The target was a PqqD family protein, or possibly one domain of it, and the binder was a nanobody (VHH) of 113 residues.

Target sequence: MNYSKEDINKWKATHGDLFEISVEGKSCVLHKPTRQDLSYASVIKDPIKMSEVMLKQLWVAGDEEIKTNDELFMAVVAKMDEVLKVKEAEIKKL

Starting nanobody sequence: QVQLQESGGGLVQPGGSLRLSCAASGTTFGPLRMGWYRQAPGKERELVASISLGIVIKYAESVEGRFTISRDNVKNTLYLQMNSLKPEDTAMYYCRDEYTNSWGQGTQVTVSS

Folding the sequences together gives this model.
Amino acid sequence: MNYSKEDINKWKATHGDLFEISVEGKSCVLHKPTRQDLSYASVIKDPIKMSEVMLKQLWVAGDEEIKTNDELFMAVVAKMDEVLKVKEAEIKKL
Amino acid sequence: QVQLQESGGGLVQPGGSLRLSCAASGTTFGPLRMGWYRQAPGKERELVASISLGIVIKYAESVEGRFTISRDNVKNTLYLQMNSLKPEDTAMYYCRDEYTNSWGQGTQVTVSS
């Protein structure tokens, strides 16, 4: 799927950082999770269902086949670790 | 209050196996990264294995093929199966949950003849 520069810029303005994940000529664009996205997914016990929910919550645009084709879904989910990375913070007592 | 408690460490011979457990209380496991870290005396804590979304797994090169991380969201327990243990695996092992920014107290693994 092709994404215009105009669309990407609009999505960045709304969501911040974006990630494009590609597999076998299919692709999607995901945003970083909000606290609400994380909280919503955290009530799900089944890891596959949790991954499905997270993919849907972070979805900006892409080939819908990724959501329904098991091999494409699992390939995209395997790359989501980079989308989910947490920044490190430091603490200093004042 | 999130509490993480590691168990399953001990003394084993080279080539032996151990299974570490990390039980969580006060919360459930979420989509963010959980992991096992280890720290040998005089060294920095290093990531050994991580799991995200309960299924996206990564290993340090030094343990790949020997260690297996897994997560049970019903029991709120993170596991590390350690096979073919070597003396260089000797360390204090810690679990971490990035969602709660929590660490366990650690469990000692010692591999010696």

The site was largely helical. It combined hydrophobic target residues, including Leu38, Met50, Met54, Val77 and Leu84, with polar ones such as Ser42 and Asp81, and a loop at Ile44 and Lys45. Numbering runs sequentially along each chain and follows no antibody scheme. All structures and outcomes here were computed predictions, and none was checked by experiment.

The starting nanobody met the site mainly through CDR1 and CDR2. Each round made one or more replacements in the parent sequence, meaning the best design up to that point, and was compared with it.

In round 1, with G54I, predicted affinity fell steeply. Binder Gly54, in CDR2, had only grazed target Pro47, and the isoleucine variant could not be placed reliably on the target. Glycine takes little room and allows backbone angles that branched residues resist, so crowding or loop strain was a plausible cause. The parent sequence stayed.

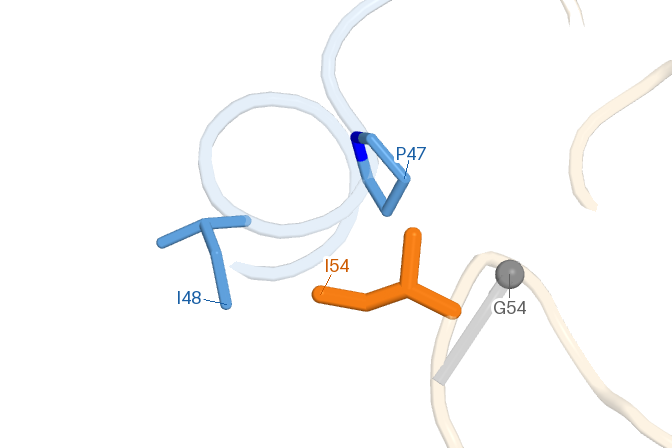
G54I, laid onto the earlier design's pose, near target Pro47 and Ile48, with the old side chain gray, the new one orange and target residues blue. These views use one predicted model apiece and draw its polar contacts as dashes; the text goes by what most predictions agree on, which may be fewer bonds.

Round 2, L32Y/Y99S, had an unfavorable effect on modelled binding and was dropped. Binder Leu32 in CDR1 had rested against target Leu38, Leu84 and Val86, and Tyr99 in CDR3 against Leu38. The variant had no dependable pose. One replacement put a bulky, polar-tipped ring on a hydrophobic patch and the other removed a ring from it, so either could have been responsible.

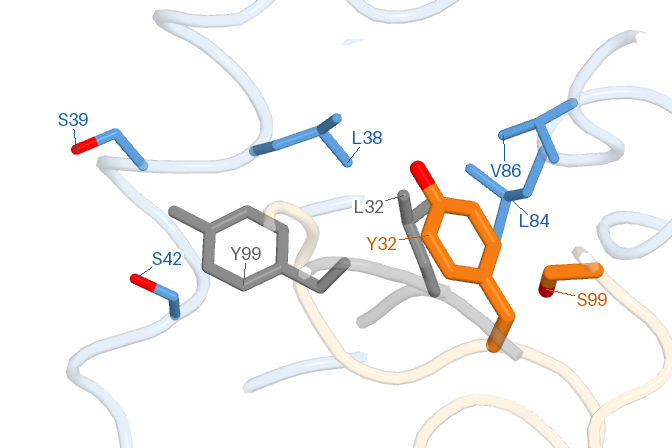
L32Y/Y99S with target Leu38, Ser39, Ser42, Leu84 and Val86.

Round 3, G30R, came out as a predicted setback and was not kept. Binder Gly30 in CDR1 had lightly brushed target Ser42 and Met50, while the arginine variant gave no clear binding arrangement. A long, positive side chain may have been ill suited to a spot near target Lys45, though no contacts were available to confirm this.

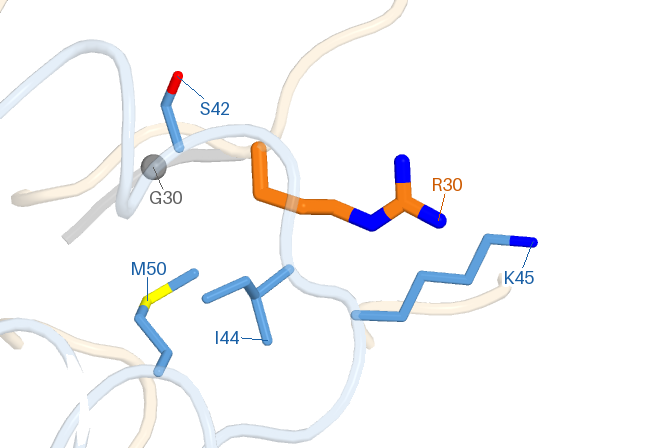
G30R with target Ser42, Ile44, Lys45 and Met50.

With L32M/L53I in round 4, expected affinity dropped sharply, and the parent sequence stood. Binder Leu32 had covered target Leu38, Leu84 and Val86, and Leu53 in CDR2 had nestled against Ser51, Met54, Met80 and Leu84. The model could not settle on a pose for the variant. Both replacements preserved hydrophobicity, which suggested that shape mattered at one or both positions.

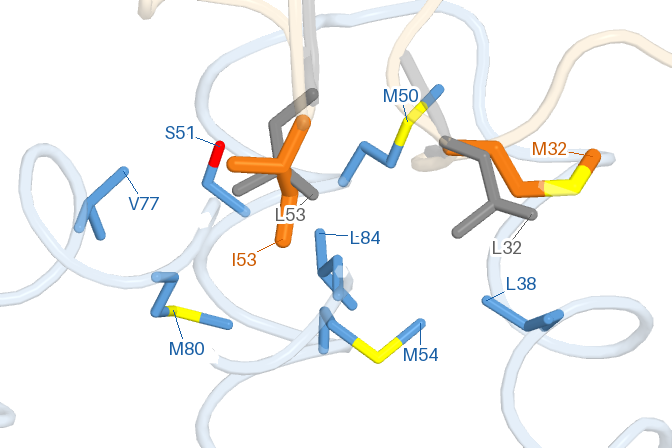
L32M/L53I with target Leu38, Met50, Ser51, Met54, Val77, Met80 and Leu84.

The computed effect of L32R, in round 5, was unfavorable, so it was discarded. The leucine's contacts with target Leu38, Leu84 and Val86 gave way to an uncertain placement of the whole binder. Burying a charge among aliphatic side chains costs hydration without supplying a partner, a likely reason for the loss.

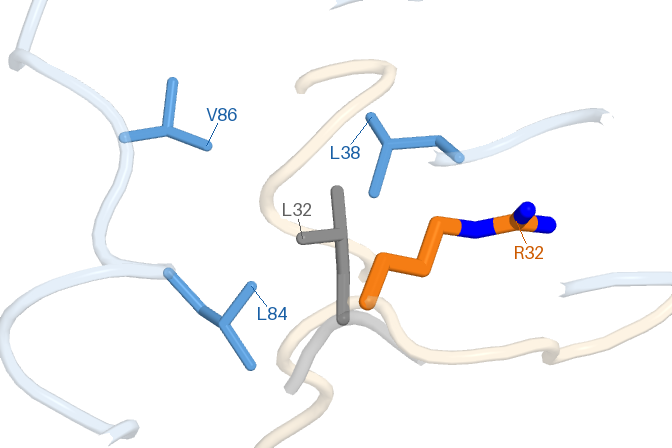
L32R with target Leu38, Leu84 and Val86.

Round 6, L53S/G54P, amounted to a large predicted setback and was rejected. No trustworthy pose remained. Serine was too small and polar to reproduce binder Leu53's packing against target Met54, Met80 and Leu84, and proline would have constrained the backbone beside target Pro47. Their separate effects could not be told apart.

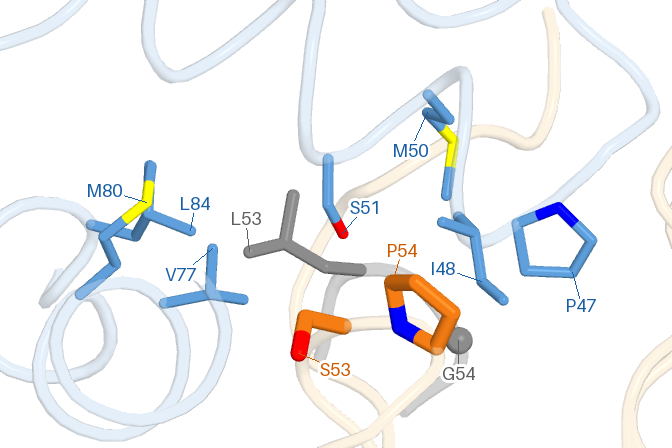
L53S/G54P with target Pro47, Ile48, Met50, Ser51, Val77, Met80 and Leu84.

Under P31F/L53M in round 7, predicted affinity decreased, and the parent sequence was retained. Binder Pro31 in CDR1 had lain against target Leu38, Ala41, Ser42, Met50 and Met54, and Leu53 against the adjoining hydrophobic surface. The variant's position on the target was unresolved. A large ring in place of compact proline, or a more flexible chain in place of leucine, may have spoiled the fit.

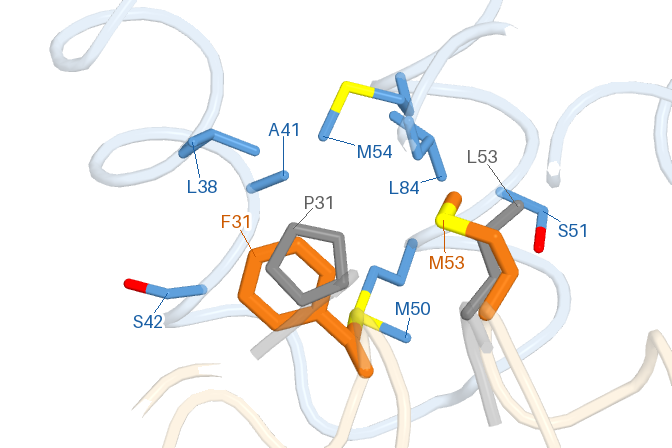
P31F/L53M with target Leu38, Ala41, Ser42, Met50, Ser51, Met54 and Leu84.

Round 8, F29K/S50I, had a favorable effect on modelled binding. In CDR1, binder Phe29 had only skimmed target Ser42 and Met50, whereas Lys29 packed against Ser42. In CDR2, binder Ser50 had made no lasting contact, and Ile50 just reached target Asp81.

The larger changes were among their neighbors. Binder Gly30 gained a backbone-to-backbone hydrogen bond with target Ser42, Thr28 gained a backbone hydrogen bond to target Lys45, and Leu32 reached target Ala41. Binder Pro31 lost its packing on target Leu38, Met50 and Met54. CDR1 appeared to have reseated itself, although neither replacement could be credited alone. This design became the parent sequence.

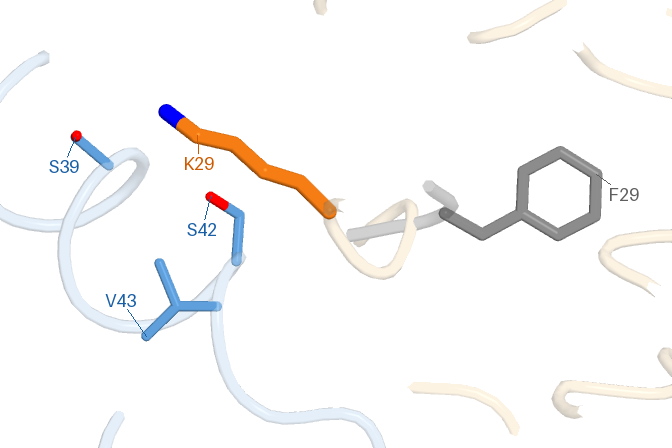
F29K, with the old binder laid onto the new pose, beside target Ser39, Ser42 and Val43.

Round 9, R33W/Y99V, was a severe predicted setback and went no further. In the parent sequence, binder Arg33 in CDR1 formed a salt bridge with target Asp81 and lay along Leu84 and Lys85. Binder Tyr99 covered target Leu38 and Val86 and hydrogen-bonded to the backbone of Leu84. The variant had no credible pose. Tryptophan could not supply the charge, nor valine the reach and hydroxyl group, and either loss might have been decisive.

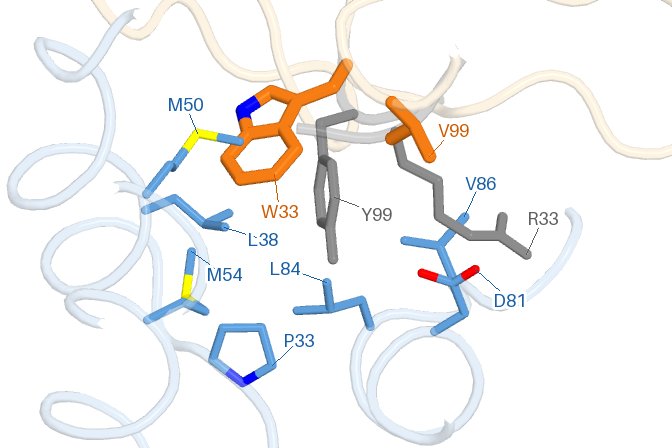
R33W/Y99V with target Pro33, Leu38, Met50, Met54, Asp81, Leu84 and Val86.

With L32K in round 10, expected affinity fell a long way, and the replacement was abandoned. Binder Leu32 by then sat against target Leu38, Ala41, Ser42, Met50 and Met54, and with lysine the complex could not be modelled with confidence. As with arginine, the likely problem was a charge in mostly nonpolar surroundings.

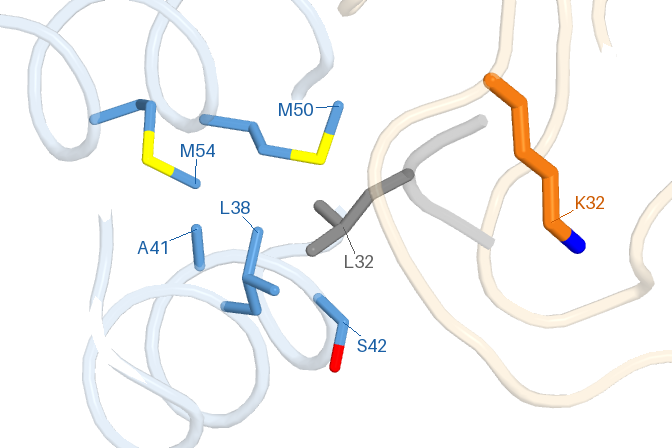
L32K with target Leu38, Ala41, Ser42, Met50 and Met54.

The computed effect of G30N, in round 11, was favorable. Binder Asn30 kept glycine's main-chain hydrogen bond with target Ser42 and added hydrogen bonds to the backbone of Ser42 and Ile44. A short, neutral amide suits exposed peptide groups, and this probably outweighed the loss of binder Thr28's bond to target Lys45 and Leu32's contact with Ser42. Unlike arginine, tried in an earlier parent, it brought no charge near Lys45. G30N entered the parent sequence.

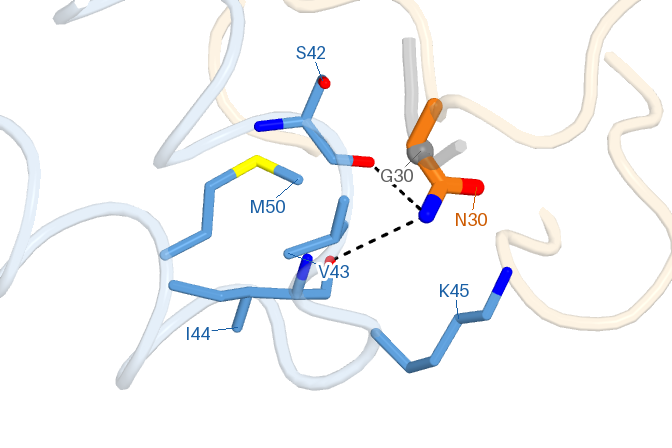
G30N with target Ser42, Val43, Ile44, Lys45 and Met50.

Round 12, I50L/I55L, was a predicted setback and was not adopted. Binder position 50 lost its faint contact with target Asp81, while position 55 in CDR2 moved from target Pro47 to Met74, Val77 and Ala78. Binder Val56 lost its own hold on Val77 and Ala78, and Asn30 lost its bond to target Ile44. Binder Leu32, Ser52 and Gly54 gained contacts with target Ser42, Asp81 and Ser51, respectively, but apparently too little to compensate. Leu55 seemed to have taken over a neighbor's surface while giving up its own.

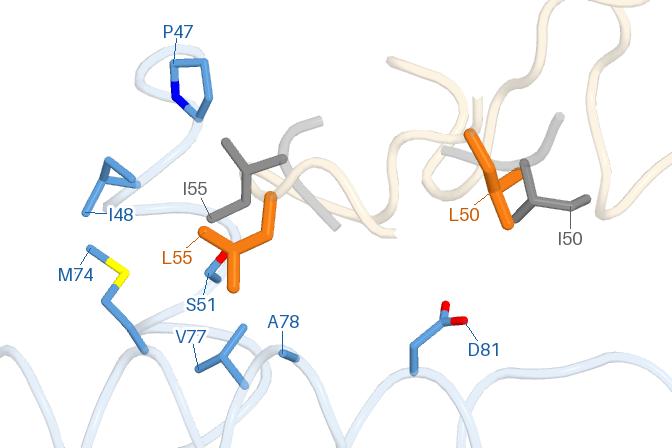
I50L/I55L with target Pro47, Ile48, Ser51, Met74, Val77, Ala78 and Asp81.

With N30Y/L32I in round 13, predicted affinity increased. Binder Tyr30 retained the main-chain bond to target Ser42 and exchanged asparagine's other hydrogen bonds for packing along Ser42, Val43, Ile44 and Lys45. Binder Ile32 kept leucine's contacts with target Leu38, Ala41 and Met50 and also reached Ser42, Met54 and Leu84. Binder Lys29 lost a hydrogen bond to target Ser39. A broad ring against the loop and a branched aliphatic group in the hydrophobic patch plausibly improved the fit, though their shares were unknown. Both passed into the parent sequence.

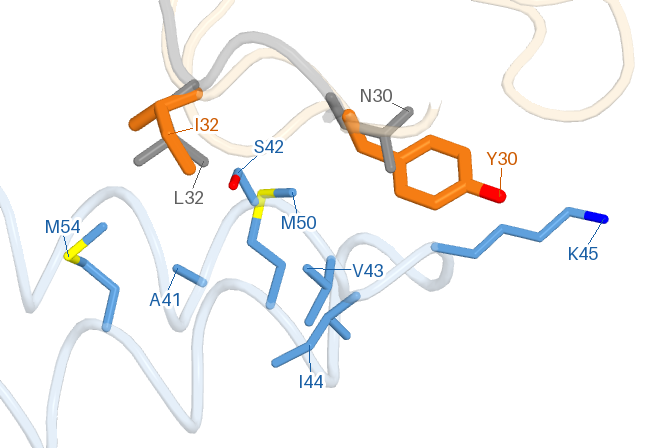
N30Y/L32I with target Ala41, Ser42, Val43, Ile44, Lys45, Met50 and Met54.

Round 14 applied I50L/I55L to this newer parent, with a strongly unfavorable effect on modelled binding. Binder Ile50 had been at the edge of target Asp81 and Ile55 against Pro47, and this time the leucines yielded no reliable pose. The contacts did not explain why the penalty was greater than before. Both isoleucines stayed.

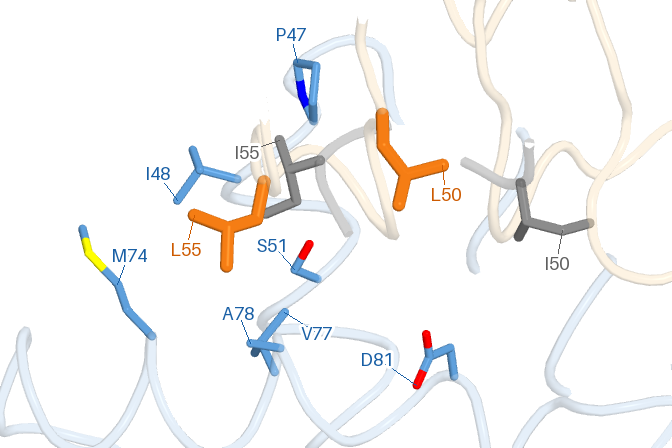
I50L/I55L with target Pro47, Ile48, Ser51, Met74, Val77, Ala78 and Asp81.

Round 15, G54T, proved a major predicted setback and was set aside. Binder Gly54 still made only glancing contact with target Pro47, yet threonine left the pose undetermined. Together with the isoleucine result, this suggested a need for glycine's small size or backbone freedom. A residue with little contact was not necessarily free to change.

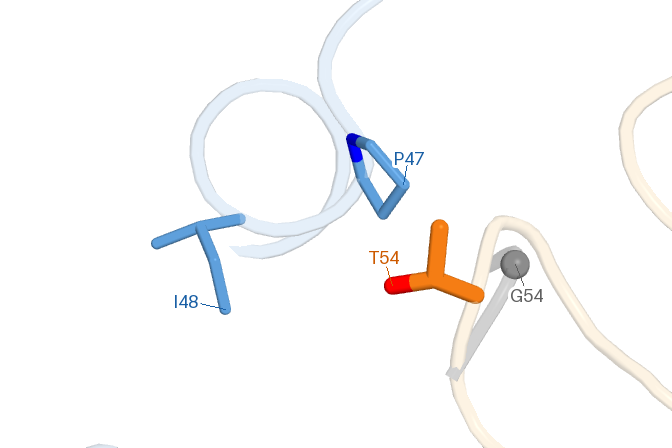
G54T, laid onto the earlier design's pose, near target Pro47 and Ile48.

With P31I/E98V in round 16, expected affinity stayed about the same. Binder Pro31 had just touched target Met50, and Ile31 made no persistent contact. In CDR3, Val98 removed the like-charge pairing of binder Glu98 with target Glu88 and packed on Val86. Binder Ile55, Val56 and framework Asn73 gained contacts with target Val77, Asp81 and Pro47, respectively. However, binder Ile32 lost target Leu84, Leu53 lost Met80, and Ser52 lost its hydrogen bond to Asp81. Gains and losses may have cancelled, and the parent sequence was kept.

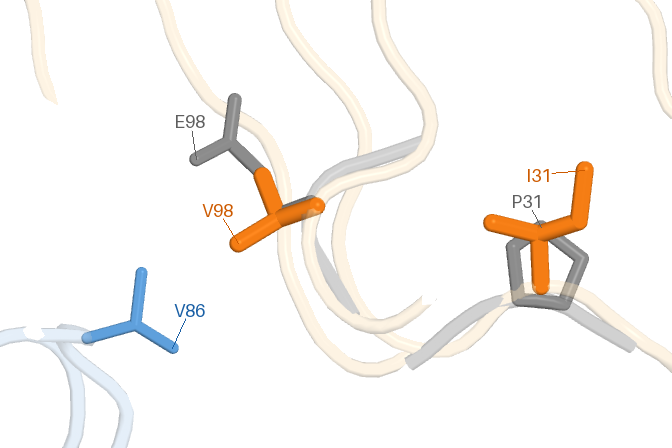
P31I/E98V with target Val86.

The computed effect of K29S/R33K, in round 17, was very unfavorable, and neither replacement was kept. Binder Ser29 still touched target Ser42. Binder Lys33 preserved the salt bridge to target Asp81 and the packing on Leu84, gaining a bond to the Leu84 backbone but losing contact with Lys85. Even the repulsion between binder Glu98 and target Glu88 disappeared. These modest shifts did not account for so large a loss.

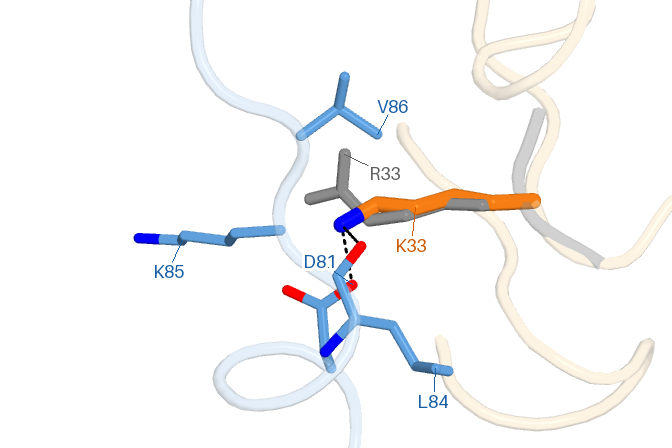
R33K with target Asp81, Leu84, Lys85 and Val86.

Round 18, Y30V/I32F, came out as a predicted setback and was dropped. Binder Val30 kept the main-chain bond to target Ser42 and touched Ser42, Lys45 and Met50, but no longer covered Val43 and Ile44. Binder Phe32 retained isoleucine's contacts except for target Leu84. Less coverage of the loop, a poorer fit of the flat ring at position 32, or both could have explained the decline.

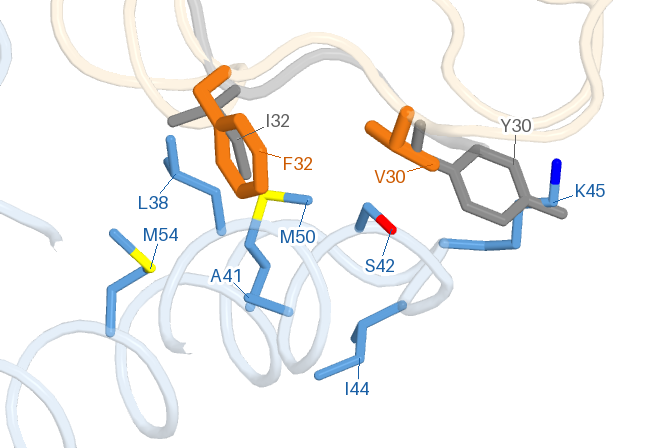
Y30V/I32F with target Leu38, Ala41, Ser42, Ile44, Lys45, Met50 and Met54.

The best design overall was the one from round 13, carrying F29K/G30Y/L32I/S50I relative to the start. It was predicted to bind far better than the starting nanobody, with moderate confidence in the modelled interface.

Final nanobody sequence: QVQLQESGGGLVQPGGSLRLSCAASGTTKYPIRMGWYRQAPGKERELVAIISLGIVIKYAESVEGRFTISRDNVKNTLYLQMNSLKPEDTAMYYCRDEYTNSWGQGTQVTVSS

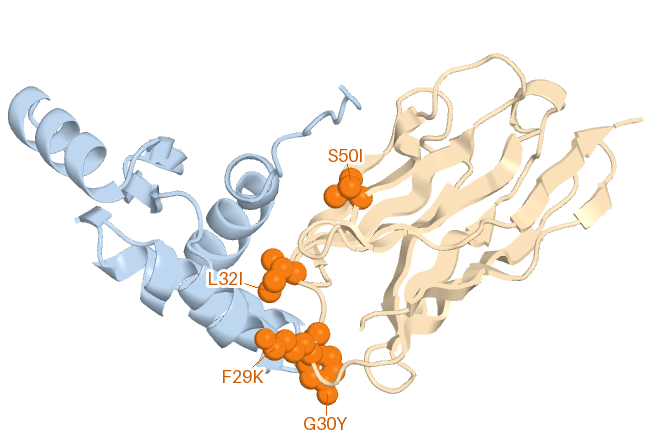
The whole final complex, with the target pale blue, the binder pale orange and side chains that differ from the start as orange spheres.

For this target, the predictions favored a hydrophobic center supplied by two aliphatic binder residues. Ile32 covered target Leu38, Ala41, Met50, Met54 and Leu84, while Leu53 covered Met50, Met54, Met80 and Leu84. At binder position 30 they favored a main-chain bond to target Ser42 and a neutral side chain able to engage the adjoining loop, either asparagine or, alongside Ile32, tyrosine.

Around that center, the favored design paired binder Arg33 and Ser52 with target Asp81, and Arg96 with Glu88. Binder Tyr99 lay over target Leu38 and Val86, Ile55 on Pro47, and Val56 on Val77 and Ala78, while Asn73 bonded to the backbone of Lys45. Lys29 and Ile50 were favored as a pair.

The predictions argued most directly against a positive charge at binder position 32, arginine at 30 and replacing Gly54. Variants with an aromatic ring at 32, leucines at 50 and 55, or changes to Arg33, Leu53 or Tyr99 also fared worse, but each carried a second replacement, so those cautions were less certain.